Researcher: How does a nanobody grip a surface where aromatic and aliphatic side chains lie beside charged ones? It has to cover the greasy parts without leaving a buried charge unpaired. Our target is the bacterial UPF0102 protein AUJ75_00575.

Target sequence: MHNTGKGRFGEAVAVRFLKKRGYSILNKNYRCRFGEMDIIAREGATLCFIEVKFRYDTRYGLPEESITPKKIFRLYKIADYYLSYNGLADISCRFDVVSIMKNEKGLLDIKVIKEAF

Starting nanobody: QVQLQESGGGLVQAGGSLRLTCALSERLSSSYTLGWFRQPPGKEREFVASLVLRFDYPHYTDSVKGRFTISRDNAENTLYLQMNSLKTEDTAVYYCAAARGAGALEEEDVDYWGQGTQVTVSS

Modeller: All structures and binding effects here are computed, and only experiments could confirm them. Numbering is sequential along each chain, with no antibody scheme. Initially, the binder's CDR2 loop spans target Pro69, Ile72, Phe73, Tyr76 and Phe95, and its Arg54 forms a salt bridge with target Asp80. CDR3 adds contacts through Ala102 and Ala104. Each candidate is compared with the parent, the best design so far.

Researcher: What does Ala104Pro do in CDR3?

Modeller: It comes out about level in the prediction, so the parent stays. Proline rests against target Phe73 as alanine does, with no evident benefit from its rigidity.

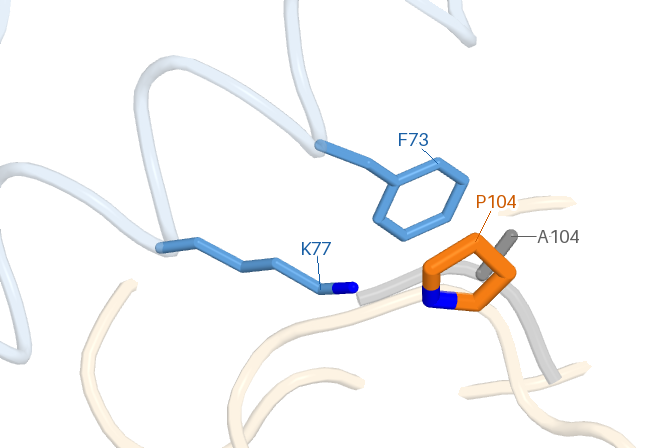
Ala104Pro beside target Phe73 and Lys77, with the old side chain gray, the new one orange and target residues blue. Here and below, any dashes link polar atoms that lie close in one sampled model; the discussion ignores those that don't recur across predictions.

Researcher: And Ala102Trp, nearby?

Modeller: Predicted affinity is essentially unchanged, and the replacement is dropped. Tryptophan keeps alanine's contacts with target Tyr76 and Asp80, reaches Ala79 and Leu83, and hydrogen-bonds to Asp80 through its backbone. But the pose shifts: binder Arg54 loses its salt bridge and binder Phe55 leaves Leu83, perhaps cancelling the gains.

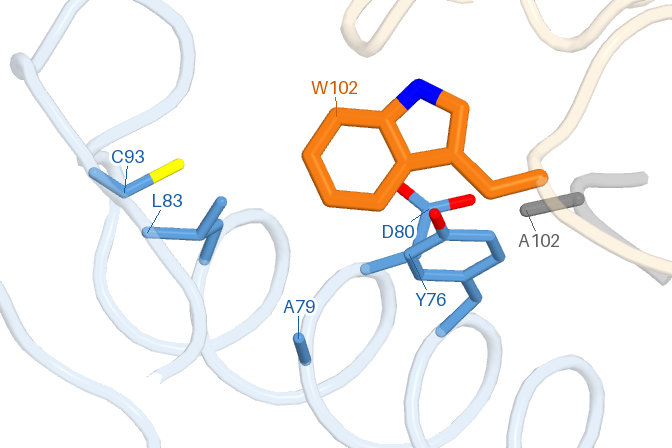
Ala102Trp among target Tyr76, Ala79, Asp80 and Leu83.

Researcher: What about Ala102Ser with Ala104Phe?

Modeller: This candidate comes out ahead in the prediction and becomes the parent. Serine stays against target Tyr76 and hydrogen-bonds to Asp80 through both backbone and side chain, while phenylalanine takes over the contact with target Phe73. Binder Val52 gains target Tyr76, and binder Phe55 loses Leu83. A hydroxyl suits a carboxylate, though this comparison cannot apportion the credit.

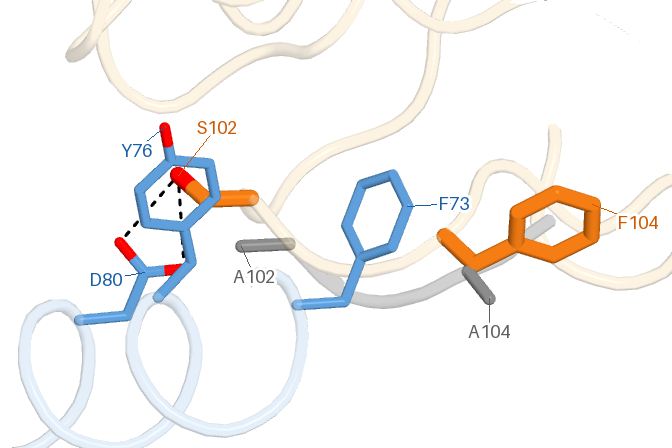
Ala102Ser and Ala104Phe with target Phe73, Tyr76 and Asp80.

Researcher: How does Phe104Tyr with Glu108Ser fare?

Modeller: It is computed to be strongly unfavorable. Either ring lies against target Phe73, and CDR3 position 108 has no lasting target contact before or after. The contacts leave this loss unexplained.

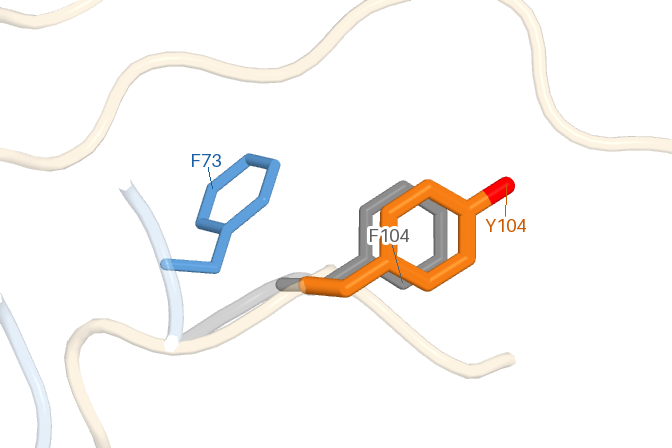
Phe104Tyr next to target Phe73.

Researcher: In CDR2, what happens with Arg54Tyr?

Modeller: It is expected to reduce affinity sharply. The parent's arginine pairs with target Asp80, lies along Leu83 and Cys93, and hydrogen-bonds to the Ala89 backbone. The tyrosine variant cannot be placed reliably, plausibly because it lacks that charge and flexible reach.

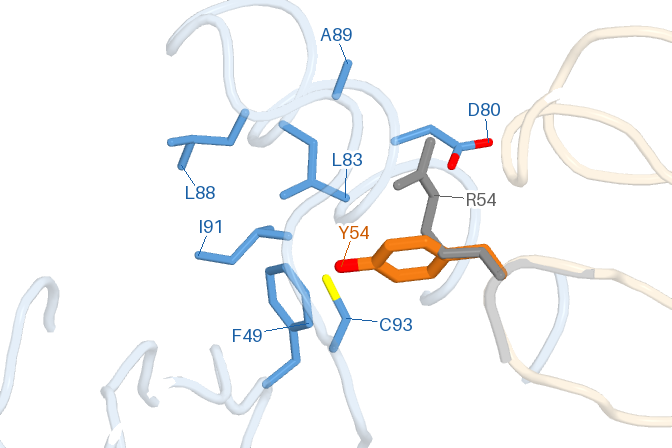
Arg54Tyr laid onto the parent's pose, near target Asp80, Leu83, Ala89 and Cys93.

Researcher: Suppose Ser30Asp in CDR1 accompanies Ser102Ala?

Modeller: That falls far behind in the prediction, with no dependable binding geometry. Binder Ser30 only grazes target Ala89, whereas Ser102 gives target Asp80 a hydroxyl that alanine lacks. Losing it, adding negative charge, or both could be responsible.

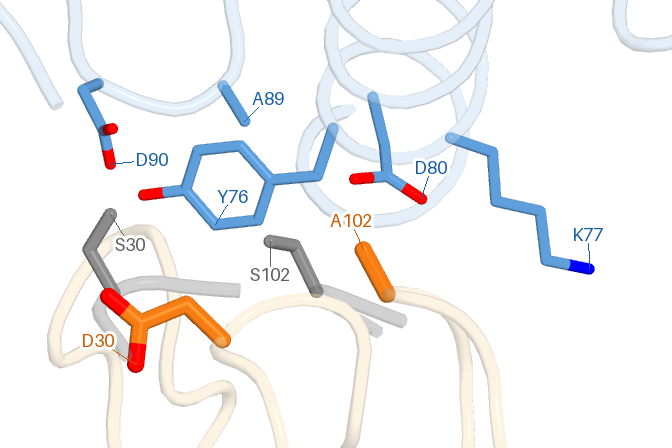
Ser102Ala and Ser30Asp with target Tyr76, Asp80, Ala89 and Asp90.

Researcher: What about Phe55Arg in CDR2?

Modeller: A large drop in affinity is expected. Phenylalanine nestles against target Tyr76, Cys93 and Phe95. The variant's placement is uncertain, but burying a charge in this largely nonpolar patch is probably costly.

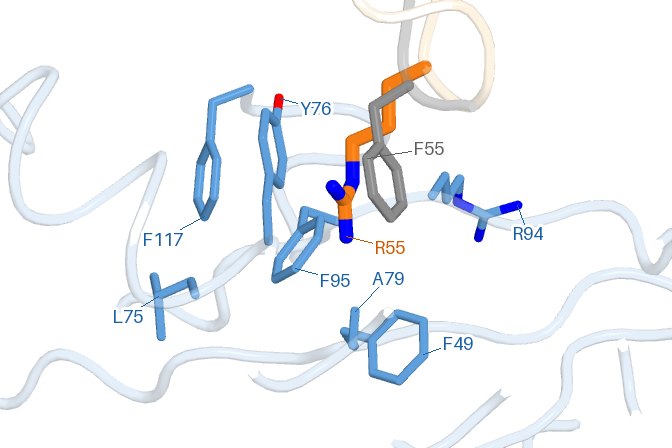
Phe55Arg overlaid on the parent's pose, near target Tyr76, Ala79 and Phe95.

Researcher: And Arg54Lys?

Modeller: It is computed to be very unfavorable, and no trustworthy pose emerges. Positive charge alone seems insufficient. Arginine's broad guanidinium group may link target Asp80 and the Ala89 backbone in a way lysine's amine cannot.

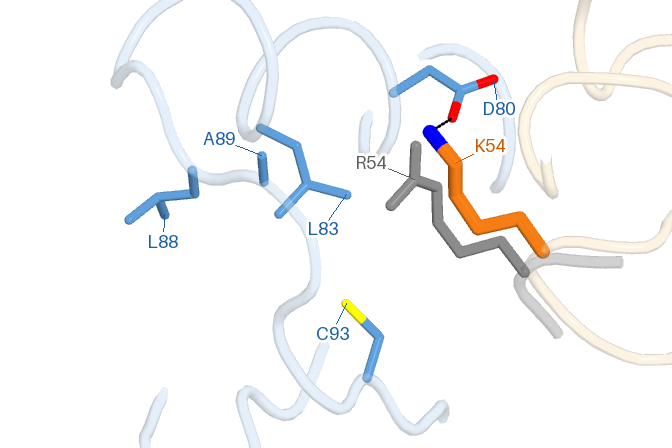
Arg54Lys with target Asp80, Leu83, Ala89 and Cys93.

Researcher: How does Tyr57Leu in CDR2 compare?

Modeller: It trails the parent by a wide margin in the prediction. Tyrosine spans target Ile72, Phe73 and Tyr76, while the leucine variant has no reliable pose. Hydrophobicity apparently cannot substitute for tyrosine's broad, flat shape.

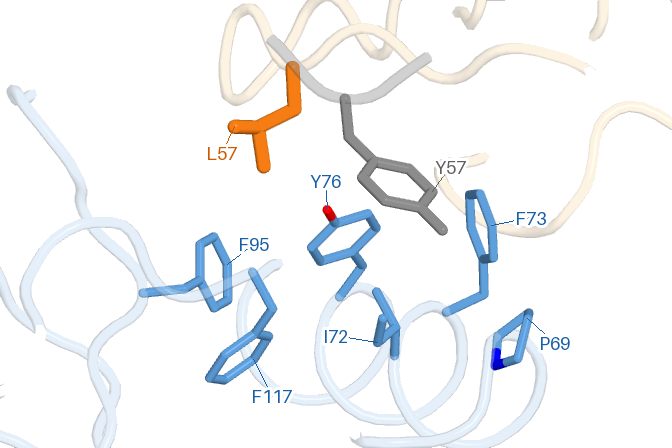
Tyr57Leu facing target Ile72, Phe73 and Tyr76.

Researcher: Next door, what does Pro58Lys do?

Modeller: It is expected to enhance affinity, and this candidate becomes the parent. Neither residue touches the target consistently, so direct contacts do not explain the gain. Removing proline might let the CDR2 backbone settle differently.

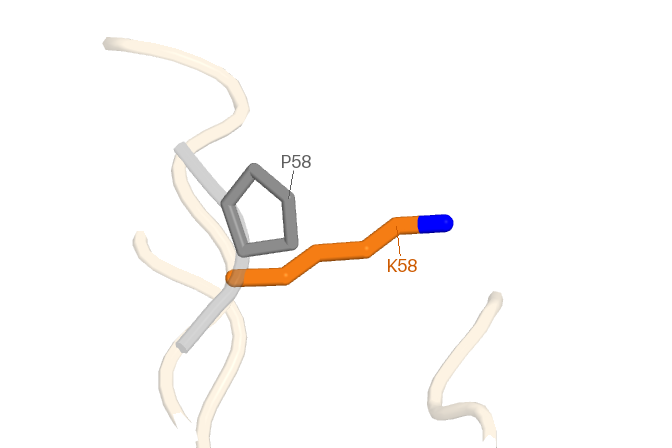
Pro58Lys, with no target residue close enough to draw.

Researcher: On that parent, what about Tyr57Ser?

Modeller: It comes out far behind in the prediction, without a settled pose. Serine is probably too small to cover target Ile72, Phe73 and Tyr76. Like leucine, it lacks the ring.

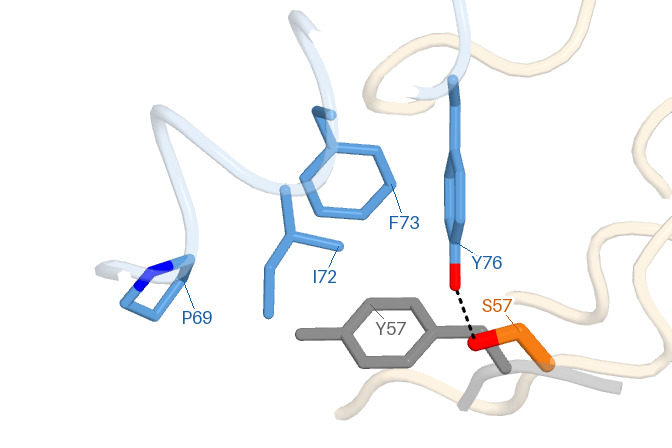
Tyr57Ser near target Pro69, Ile72, Phe73 and Tyr76.

Researcher: And Gly101Arg with Gly103Trp in CDR3?

Modeller: Together they are computed to be highly unfavorable, leaving the binding mode uncertain. Both glycines skim target Asp80, and Gly103 also brushes target Phe73 and Lys77. Bulky side chains may crowd the helix or distort the loop, though neither replacement is isolated.

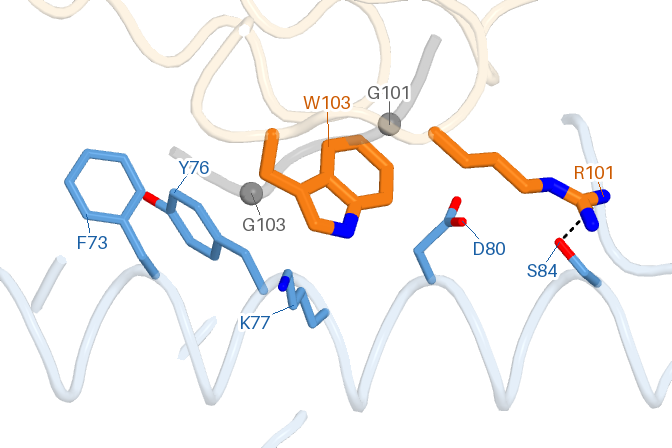
Gly101Arg and Gly103Trp with target Phe73, Lys77, Asp80 and Ser84.

Researcher: What comes of Arg54Met with His59Trp in CDR2?

Modeller: Affinity is expected to fall steeply. In this parent, arginine contacts target Leu83 and the Ala89 backbone, without a steady salt bridge, and histidine sits against target Pro69 and Phe73. The candidate has no reliable pose. Methionine cannot donate arginine's hydrogen bond and tryptophan may be too large, so either could contribute.

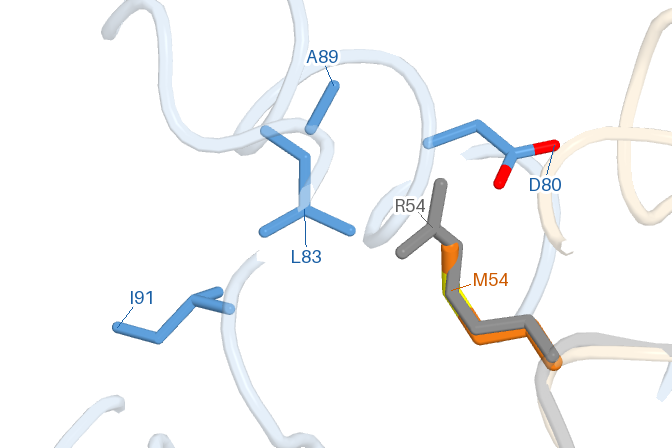
Arg54Met laid onto the parent's pose, beside target Asp80, Leu83 and Ala89.

Researcher: How about Phe55Tyr with Ser102Ala?

Modeller: It comes out behind in the prediction. Tyrosine keeps target Tyr76 and Phe95 but trades Ala79 and Cys93 for contact and a hydrogen bond with Asp80. Alanine stays on target Tyr76 but loses serine's bonds to Asp80, and binder Val52 leaves Tyr76. The new bond apparently does not repay these combined losses.

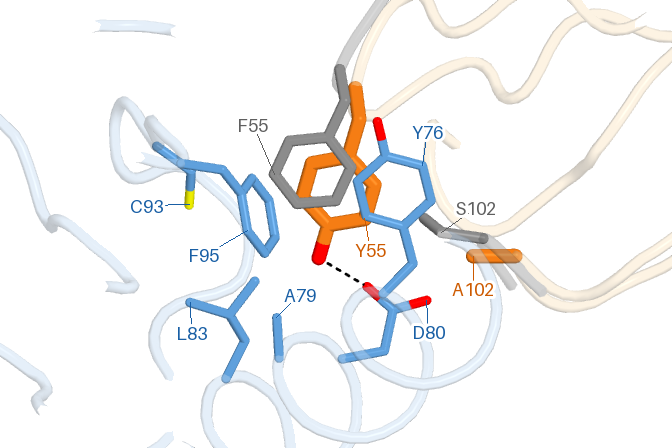
Phe55Tyr and Ser102Ala among target Tyr76, Ala79, Asp80, Cys93 and Phe95.

Researcher: What does Arg54Pro give?

Modeller: A strongly unfavorable computed result, with no credible placement. Proline lacks arginine's reach toward target Leu83 and Ala89, and it may also bend the loop.

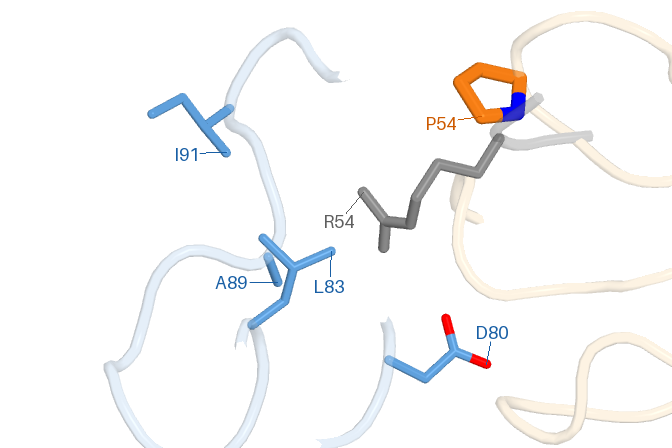
Arg54Pro superimposed on the parent's pose, near target Asp80, Leu83 and Ala89.

Researcher: And Gly101Tyr?

Modeller: It is expected to reduce affinity greatly. Glycine's glancing contact with target Asp80 gives way to an undetermined pose. This lone replacement suggests that position 101 needs glycine's small size or backbone freedom.

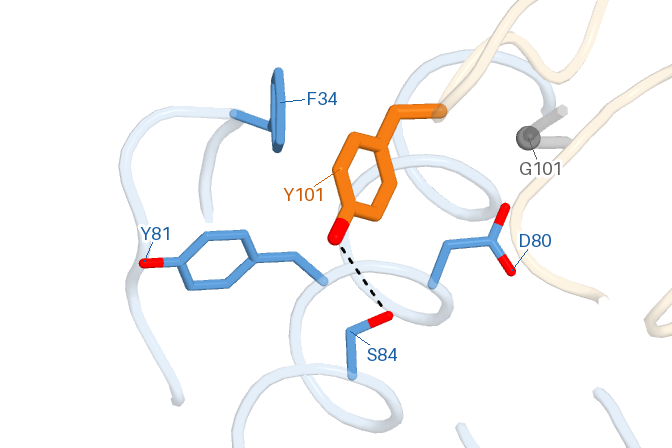
Gly101Tyr with target Phe34, Asp80, Tyr81 and Ser84.

Researcher: What about Gly103Asp with Phe104Val?

Modeller: The prediction puts it far behind and cannot position it reliably. Aspartate adds bulk and negative charge where glycine skims target Asp80, while valine removes the ring lying on target Phe73. Repulsion is plausible, but the effects are not separated.

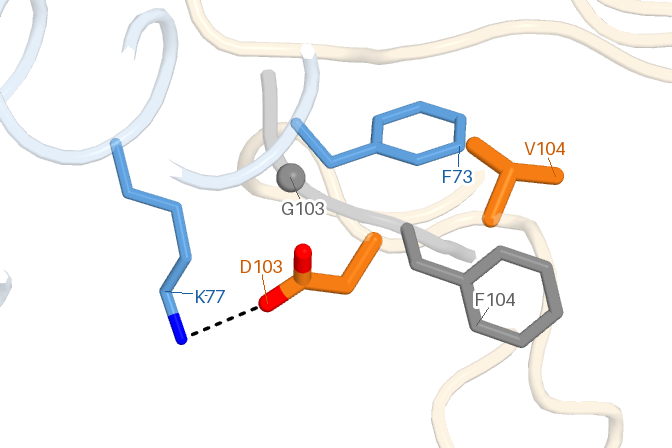
Gly103Asp and Phe104Val beside target Phe73 and Lys77.

Researcher: How does Phe104Gly fare?

Modeller: It is computed to be favorable and is kept. Glycine only brushes target Phe73, where phenylalanine makes firm contact, so packing does not explain the gain. The loop may benefit from extra freedom, and the ring appears dispensable.

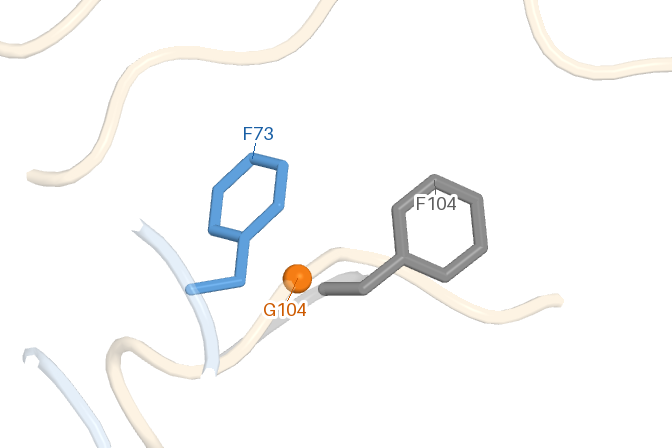
Phe104Gly next to target Phe73.

Researcher: Which design is best overall?

Modeller: That one, which carries Pro58Lys, Ala102Ser and Ala104Gly relative to the start. It comes out far ahead of the starting nanobody in the prediction, with moderate confidence in its modelled interface.

Final sequence: QVQLQESGGGLVQAGGSLRLTCALSERLSSSYTLGWFRQPPGKEREFVASLVLRFDYKHYTDSVKGRFTISRDNAENTLYLQMNSLKTEDTAVYYCAAARGSGGLEEEDVDYWGQGTQVTVSS

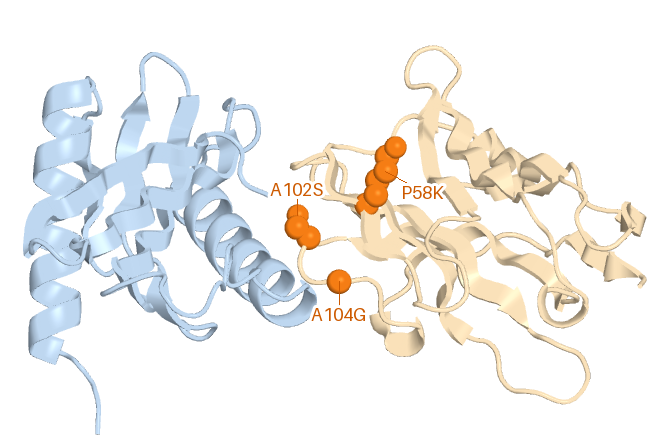
The final complex, with the target pale blue, the binder pale orange and side chains that differ from the start as orange spheres.

Researcher: So what does this target want from a binder?

Modeller: The predictions favor aromatic cover for its nonpolar surface and polar partners for its Asp80. In CDR2, that means Phe55 against target Tyr76, Ala79, Cys93 and Phe95, and Tyr57 across target Ile72, Phe73 and Tyr76. Binder Arg54 links target Asp80 to the Ala89 backbone while lying along Leu83 and Cys93. Binder Val52 meets target Tyr76 and binder His59 meets target Pro69 and Phe73, though neither is varied alone.

In CDR3, the predictions favor Ser102 hydrogen-bonding to target Asp80, with glycines at 101, 103 and 104, although the evidence for serine and for Gly103 comes from paired replacements. They also prefer lysine to proline at binder position 58. They argue against replacing Arg54, even with lysine, putting a charge at 55, removing the ring at 57, or adding bulk at 101.